Recognition of BTBD19 by a nanobody

A histidine, set beside an arginine in a loop of human BTB/POZ domain-containing protein 19 (BTBD19), marked the site where a designed nanobody was modelled. Nearby helices of this target carried several glutamates. Nothing was measured experimentally; all structures and effects on binding were computed.

The target sequence was: MEPLGLVVHGKAEPFSAALRSLVNNPRYSDVCFVVGQERQEVFAHRCLLACRCNFFQRLLGTEPGPGVPSPVVLSTVPTEAFLAVLEFLYTNSVKLYRHSVLEVLTAAVEYGLEELRELCLQFVVKVLDVDLVCEALQVAVTFGLGQLQERCVAFIEAHSQEALRTRGFLELSAAALLPLLRSDKLCVDEAELVRAARSWARVGAAVLERPVAEVAAPVVKELRLALLAPAELSALEEQNRQEPLIPVEQIVEAWKCHALRRGDEARGAPCRRRRGTLPREHHRFLDLSFK

The starting nanobody was: EVQLVESGGGLVQAGGSLRLFCAASGFTVSSNYMAWLRQAPGKRREWVALIYSGGSTDYADSVKDRFTISRDNAKNTVSLQMNSLKPEDTAIYFCAKRGYSYRYSYGTYDHWGQGTQVTVSS

Modelled complex:
């Protein structure tokens, strides 16, 4: 008779529940984190963190220091996201929520937790909507998450007017906004897009304590001013006088496009209408030079 | 000046309902993410519900299907309808505005009301 060895398994849920009970539990804890801008204390267990995460292995070292340990400060992660990371490290599972998943994803990238990162990405795609998409795009650009970036851009192109009105749009970096403004598939009338860019720049100006024109400088050339009706371009000049957004030279080039109708070979991509937008009377003169 | 003023709290029996209101000034509710949070004695402040600038909503598991966050853009208010209340819902409820998080980090709540007490008797 050959000897029989059997791997047997206890029930997973009671095992996970026992480990989950140690999350943020001072009992048996040997490290304290001070987390987020609220500076909330979070208790943890070095062995679980270090064996599950190389970032924590290096951060905490192999041996506690002598005497009373100093708290470890993690100021850039929200407490809810940090607790989700701990739950994943302790139990190999975590419940994800739309309101916090981008913060958990950010932590997973920063802590080198590849599996949690992939699980967060799958969840983001599953719950992606108009209210989340711009924030997801920003995270994708910040961390070079190309597939998420492509999904977000495509979603925004399909829901352009709604997406541009969101809070998340106003919070985009210039690097995240540029792919949208360059897109011919962005289904937004150009006058509305100029207004959206001004709102975007105003939020950046307030947050960064910089002039609106300085915040807008990296992106304004992507605005296709020749597509504005003459009355809209005139209104833009008045607005630009009161609150500068766009260099005067760019406005002048738009007027030149209107004045140099058919036969002006210098009129290129900046005159091209965005897909799905309604043609205007003056667009026909701009478009004919490409026949 | 940004201000948030909660009202509508009180004492209610278990199974009852209550509606909280948050009057906002100094900013536009519909352009922001607005939330309700609560703090029970001896516990940390916990998130209850969120309404996004586009109008979609999220809820904590403990209140899902019982609570409804909504806003009135004309009155610049946010409300929380609380149904099927339980003694565990006893807490101070805070209305909060999410701060702008410019390109580097996602914001935390930067303005809070003073809170309104909700007490659910068994």
């Amino acid at each position: 008779m050959e000897p029989l060895g059997l791997v047997v398994h206890g029930k997973a849920e009671p095992f996970s529940a026992a480990l989950r009970s140690l999350v943020n539990n001072p009992r048996y804890s040997d490290v304290c984190f001070v987390v987020g801008q609220e500076r909330q204390e979070v208790f943890a267990h070095r062995c679980l963190l270090a064996c599950r995460c190389n970032f924590f292995q290096r951060l905490l070292g192999t041996e506690p220091g002598p005497g009373v340990p100093s708290p470890v400060v993690l100021s850039t992660v929200p407490t809810e996201a940090f607790l989700a990371v701990l739950e994943f490290l302790y139990t190999n599972s975590v419940k994800l929520y739309r309101h916090s998943v981008l913060e958990v994803l950010t932590a997973a990238v920063e802590y080198g937790l590849e599996e949690l990162r992939e699980l967060c990405l799958q969840f983001v795609v599953k719950v992606l909507d108009v209210d989340l998409v711009c924030e997801a795009l920003q995270v994708a650009v910040t961390f070079g998450l190309g597939q998420l970036q492509e999904r977000c851009v495509a979603f925004i192109e399909a829901h352009s007017q709604e997406a541009l009105r969101t809070r998340g749009f106003l919070e985009l970096s210039a690097a995240a906004l540029l792919p949208l403004l360059r897109s011919d598939k962005l289904c937004v009338d150009e006058a509305e897009l100029v207004r959206a860019a001004r709102s975007w720049a105003r939020v950046g100006a307030a947050v960064l304590e910089r002039p609106v024109a300085e915040v807008a400088a990296p992106v304004v050339k992507e605005l296709r001013l020749a597509l504005l009706a003459p009355a809209e371009l005139s209104a833009l000049e008045e607005q630009n006088r009161q609150e500068p957004l766009i260099p005067v030279e760019q406005i002048v080039e738009a007027w030149k496009c209107h004045a140099l109708r058919r036969g002006d070979e210098a009129r290129g991509a900046p005159c091209r209408r965005r897909r799905g937008t309604l043609p205007r009377e003056h667009h026909r003169f701009l478009d004919l030079s490409f026949k | 000046e940004v201000q948030l003023v909660e009202s509508g709290g009180g004492l209610v029996q278990a199974g009852g309902s209550l509606r909280l209101f948050c009057a906002a000034s100094g900013f536009t509710v519909s352009s922001n993410y607005m939330a309700w949070l609560r703090q029970a004695p001896g516990k940390r402040r916990e998130w209850v519900a969120l309404i996004y600038s586009g109008g979609s909503t999220d809820y904590a598991d403990s209140v899902k299907d019982r609570f409804t966050i909504s806003r009135d853009n004309a009155k610049n208010t946010v409300s929380l309808q609380m149904n099927s209340l339980k003694p565990e819902d006893t807490a101070i409820y805070f209305c909060a505005k999410r701060g702008y998080s410019y390109r580097y980090s996602y914001g935390t709540y930067d303005h809070w009301g003073q809170g309104t007490q909700v007490t659910v008797s068994s």

Residues were numbered sequentially along each chain, without an antibody scheme. Initially, the binder's second complementarity-determining region (CDR2) met target Arg98, His99 and Asp131, while CDR1 and CDR3 together engaged target Glu135, Arg167, Glu171 and Val207. Each candidate carried substitutions in the binder and was compared with the baseline, the best design so far.

The first candidate changed tyrosine 100 to aspartate and serine 101 to asparagine, and was predicted to match the baseline. In CDR3, Tyr100 had rested against target Arg167, Glu171, Val203 and Val207; the shorter aspartate reached only Val207. Asn101 preserved a backbone hydrogen bond to target Glu171. New contacts elsewhere may have offset the losses. Neither substitution was kept.

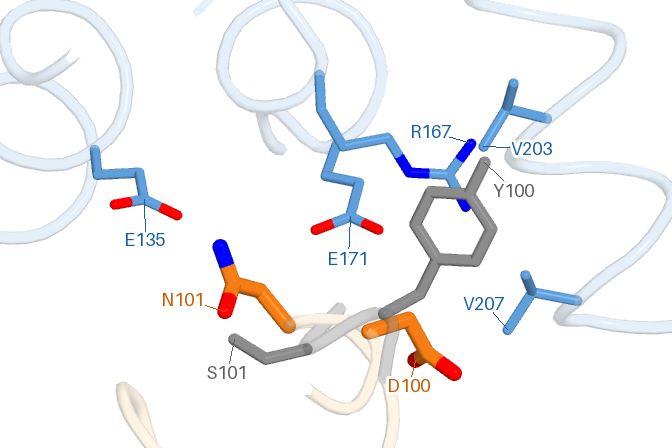
Tyrosine 100 to aspartate and serine 101 to asparagine (old side chains gray, new orange), with target Arg167, Glu171 and Val207 in blue. The close-ups each come from a single predicted structure, whose polar contacts are dashed; the text counts only contacts that most of the models share.

For predicted binding, changing tyrosine 104 to serine and glycine 107 to arginine was beneficial, and this candidate became the baseline. Neither CDR3 position had held a stable contact. Ser104 still had none, but Arg107 formed a salt bridge with target Glu135, lay against Glu103 and hydrogen-bonded to the His99 backbone. Binder Tyr106 also gained target Thr76 and Val77. A long cation plausibly suited this acidic patch, although neither substitution was tested alone.

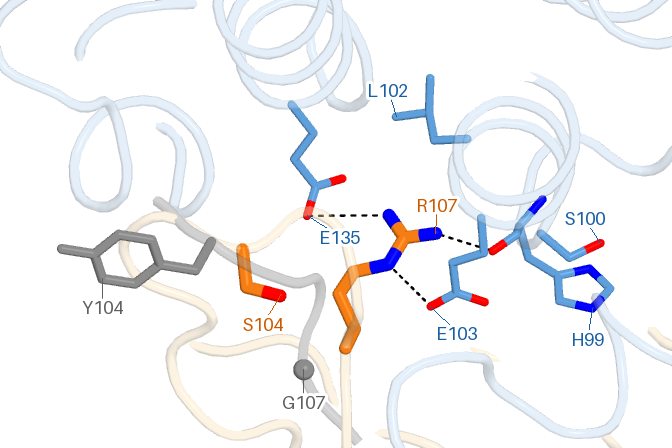
Glycine 107 to arginine and tyrosine 104 to serine, with target His99, Glu103 and Glu135.

The next candidate changed tyrosine 33 to glutamate, serine 53 to tyrosine, glycine 99 to tyrosine, tyrosine 100 to glutamine and tyrosine 106 to leucine. Computed affinity held steady. In CDR1, Glu33 replaced a hydrogen bond to target Glu135 with a nearby like charge, while Tyr53 took up much of the old Tyr33 role against target Glu135 and Arg167. In CDR3, Tyr99 found no lasting partner, Gln100 met target Glu135, and Leu106 lost target Val77 and Pro78. Gains and losses apparently cancelled, and the baseline stood.

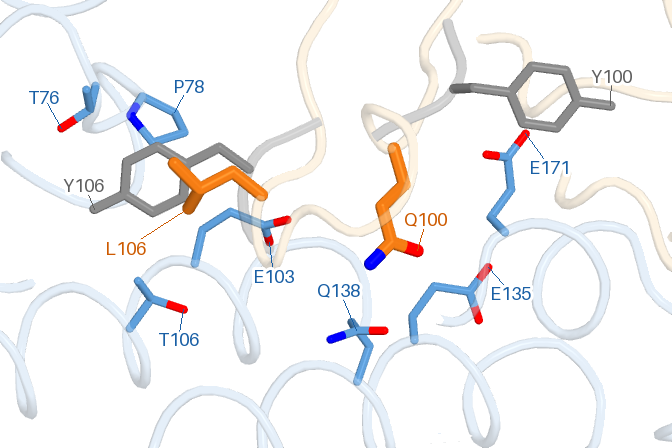
Tyrosine 106 to leucine and tyrosine 100 to glutamine, with target Thr76, Thr106 and Glu135.

With serine 31 to aspartate, serine 101 to aspartate, tyrosine 102 to phenylalanine, arginine 103 to tryptophan and serine 105 to glycine, the nanobody was expected to bind better. All five were adopted. Asp101 exchanged target Glu171 for a hydrogen bond to Gln37, Phe102 stayed against target Glu171 and Val207, and Gly105 gave up a bond to target Thr106. Asp31 and Trp103 made little or no contact. The whole pose shifted, and no single substitution could be credited.

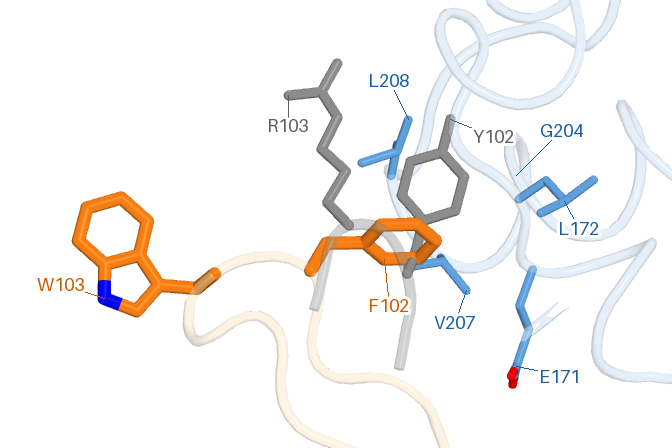
Tyrosine 102 to phenylalanine and arginine 103 to tryptophan, with target Glu171, Val207 and Leu208.

When serine 53 to threonine and tryptophan 103 to proline were examined, the prediction was parity with the baseline. Thr53 in CDR2 retained a hydroxyl and the hydrogen bond to the target Arg167 backbone, while its packing moved to Thr166. Position 103 had no settled contact before or after. The pair was not kept.

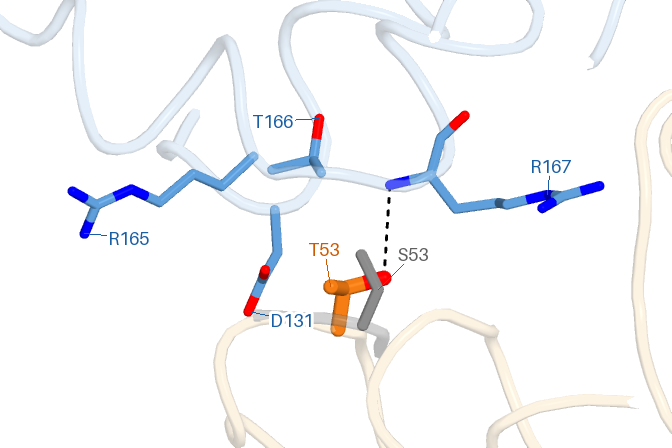
Serine 53 to threonine, with target Thr166 and Arg167.

Changing serine 53 to glutamine was predicted to match the baseline, which remained in place. The longer amide kept the bond to the target Arg167 backbone and added one to that of Arg165, but binder Tyr33 lost its bond to target Glu135. Position 53 seemed to tolerate several side chains able to bond to this stretch of backbone.

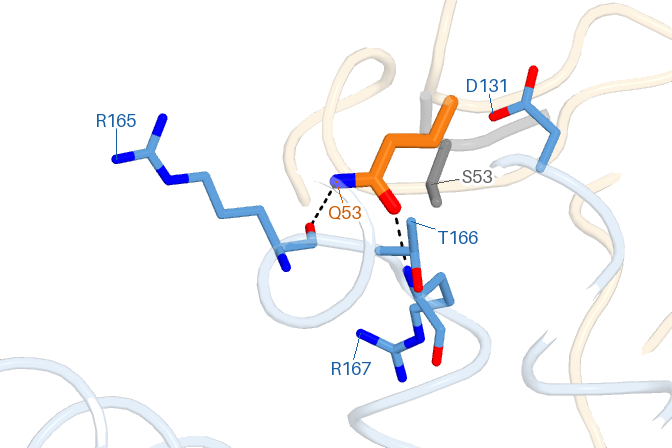
Serine 53 to glutamine, with target Arg165, Thr166 and Arg167.

As far as modelled binding went, tryptophan 103 to proline alone was slightly beneficial, and it was carried forward. Neither residue engaged the target consistently, so direct contacts did not explain the gain. Proline may have restrained CDR3, where Phe102 gained target Ser173 and Arg107 bonded to the target His99 backbone. Any such benefit was small, since it had not shown alongside Thr53.

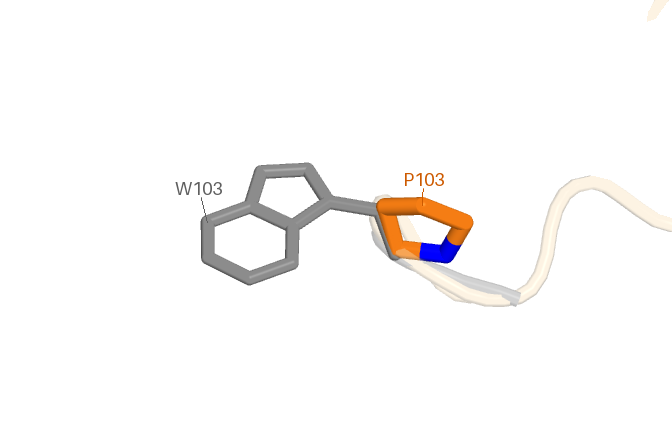
Tryptophan 103 to proline, with no target residue near enough to draw.

Under phenylalanine 102 to tryptophan, predicted affinity was essentially unchanged. The larger ring added target Leu172 to the existing contacts with Glu171, Ser173 and Val207, while binder framework Arg44 left target Gln40 and Leu83. The extra aromatic surface brought no evident net advantage, and the baseline stood.

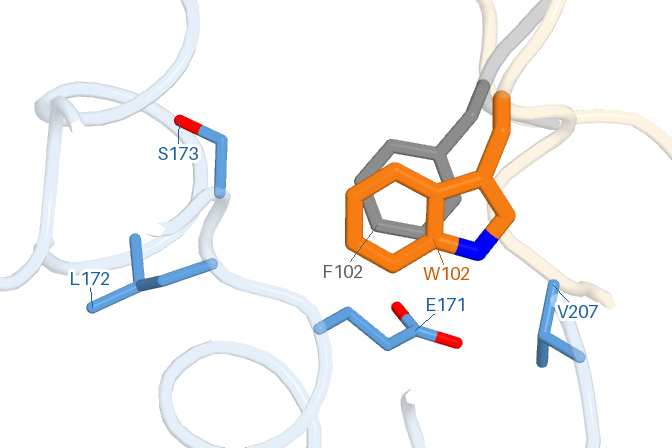
Phenylalanine 102 to tryptophan, with target Glu171, Leu172, Ser173 and Val207.

With phenylalanine 102 to tryptophan and tyrosine 109 to tryptophan, the nanobody was expected to bind far worse, and the candidate was dropped. Trp102 retained only target Val207. Tyr109 had merely grazed target Gln37, and Trp109 had no stable partner. Because Trp102 alone had been neutral, the loss pointed to Trp109 or the combination, perhaps because added bulk disturbed the shape of CDR3.

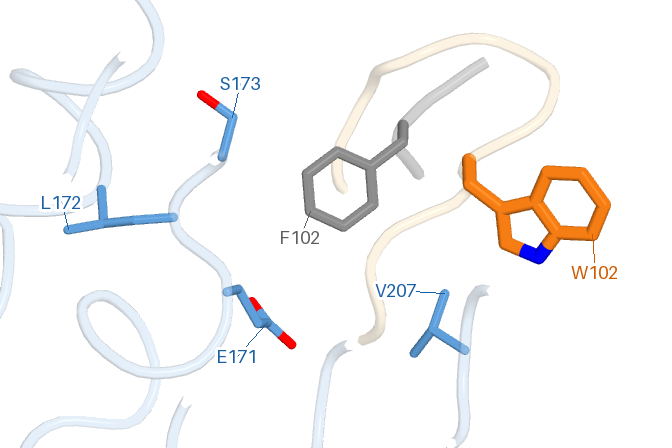
Phenylalanine 102 to tryptophan, shown with target Glu171, Ser173 and Val207.

For arginine 98 to tyrosine together with phenylalanine 102 to tryptophan, the computed result was a loss relative to the baseline. Binder Tyr98 kept the arginine's hydrogen bond to the target His99 backbone and leaned on that residue, but an uncharged ring could not replace the salt bridge to target Glu135. That seemed the likelier cause, as Trp102 still met target Glu171 and Val207. The pair was set aside.

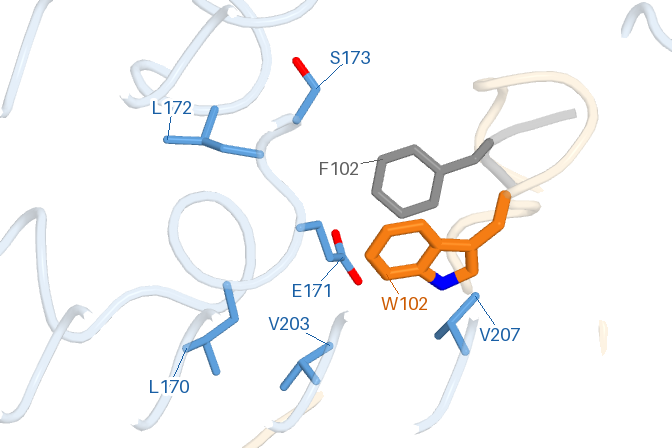
Phenylalanine 102 to tryptophan, with target Glu171, Val203 and Val207.

Another candidate changed leucine 50 to phenylalanine, alanine 60 to valine, phenylalanine 102 to tryptophan and threonine 108 to isoleucine. It was predicted to outperform the baseline slightly, and replaced it. Leu50 in CDR2 had only brushed target His99, whereas Phe50 packed against it, joined by binder Tyr52. Framework Val60 lightly touched target Tyr97, Trp102 held target Glu171 and Val207, and Ile108 met target Gln37 more loosely than threonine had. Aromatic packing around the histidine was a reasonable explanation, though it was not isolated.

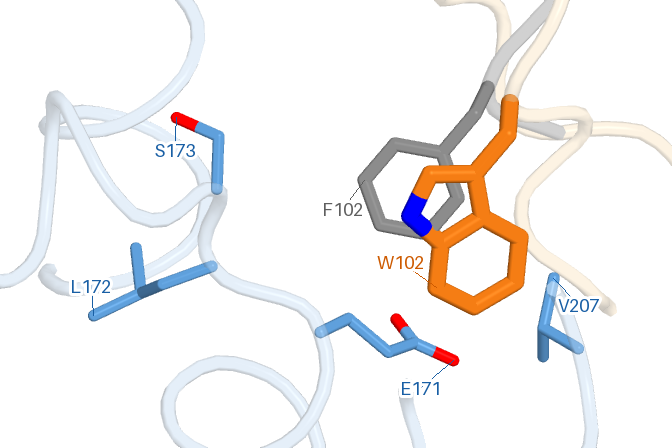
Phenylalanine 102 to tryptophan, beside target Glu171 and Val207.

For predicted binding, the combination of aspartate 31 to tyrosine, tyrosine 33 to lysine and aspartate 101 to serine was highly detrimental, and it was discarded. Lys33 made a salt bridge with target Glu135 but lacked the tyrosine's contacts with Arg167 and Gly168, and binder Arg98 lost its own bridge to that glutamate. Tyr31 and Ser101 gained hydrogen bonds to target Arg167 and Glu171, respectively. The lysine may have competed for an acid that was already paired. Since Tyr33 had earlier been replaced without net cost when Tyr53 covered similar ground, the missing ring may also have mattered.

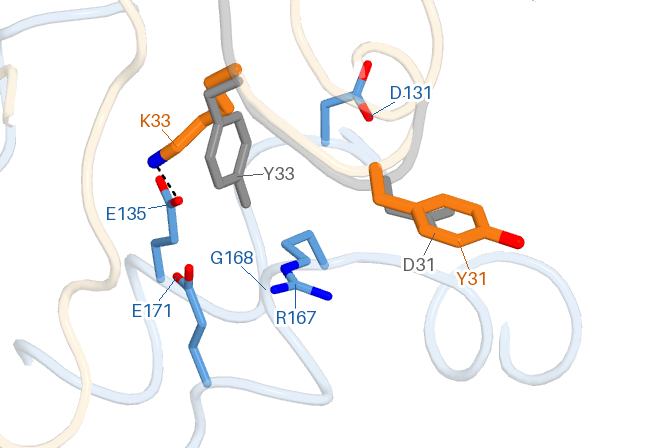
Tyrosine 33 to lysine and aspartate 31 to tyrosine, with target Glu135, Arg167 and Gly168.

Under isoleucine 108 to leucine, modelled affinity held steady. Leucine, branching farther from the backbone, settled against target Gln37 and Pro78, which isoleucine had scarcely reached. Closer packing here appeared to matter little, and isoleucine was retained.

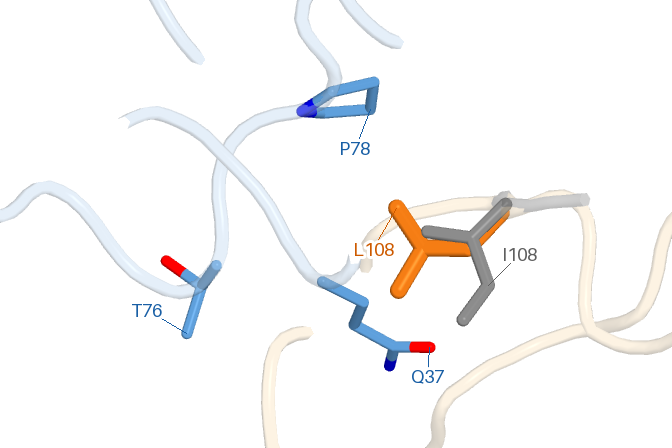
Isoleucine 108 to leucine, with target Gln37, Thr76 and Pro78.

With tyrosine 52 to arginine, the nanobody was expected to bind worse, and the baseline stood. The CDR2 tyrosine had lain against target Arg98, His99 and Asp131. Arginine reached target Glu135 but surrendered the histidine contacts and brought positive charge near target Arg98. Binder Arg98 and Arg107 also lost salt bridges to target Glu135 and Glu103, respectively. Repulsion and disrupted contacts probably outweighed the new ion pair.

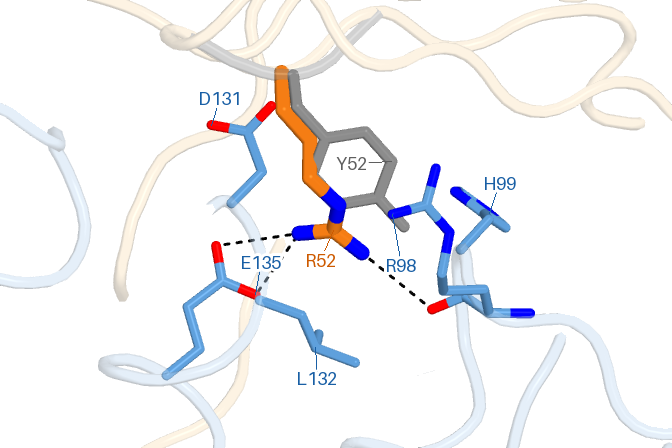
Tyrosine 52 to arginine, with target Arg98, His99, Asp131 and Glu135.

The best design overall was the candidate that introduced Phe50, Val60, Trp102 and Ile108, having inherited Asp31, Asp101, Pro103, Ser104, Gly105 and Arg107. It was predicted to bind far better than the start, with a confidently modelled interface.

Its sequence was: EVQLVESGGGLVQAGGSLRLFCAASGFTVSDNYMAWLRQAPGKRREWVAFIYSGGSTDYVDSVKDRFTISRDNAKNTVSLQMNSLKPEDTAIYFCAKRGYDWPSGYRIYDHWGQGTQVTVSS

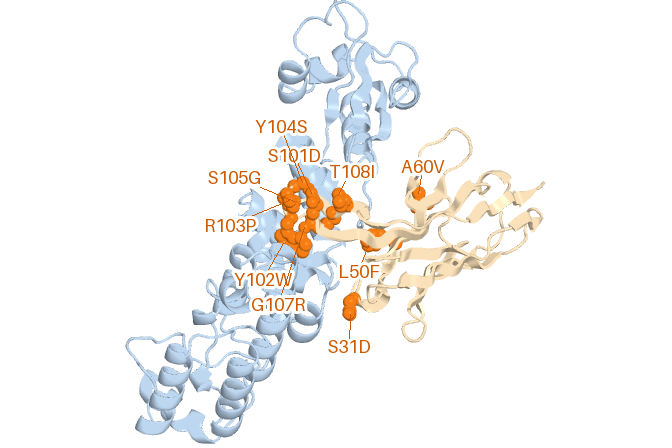
The final complex, with the target pale blue, the binder pale orange and side chains differing from the start as orange spheres.

Taken together, the predictions favored a binder with arginines at 98 and 107, both pairing with target Glu135 and the latter also with Glu103. They favored aromatic side chains at 47, 50 and 52 around target His99. Other binder rings spread the interface: Tyr33 against target Glu135 and Arg167, Tyr106 across target Thr76 to Pro78, and phenylalanine or tryptophan at 102 against target Glu171 and Val207. Binder Ser56, Asp58 and Asp61 supplied polar partners for target Asp131, Arg98 and Lys95, respectively, but were never varied. Positions 53 and 108 were tolerant. The predictions argued against arginine at 52 and, less certainly because other substitutions accompanied them, against lysine at 33, tyrosine at 98 and tryptophan at 109.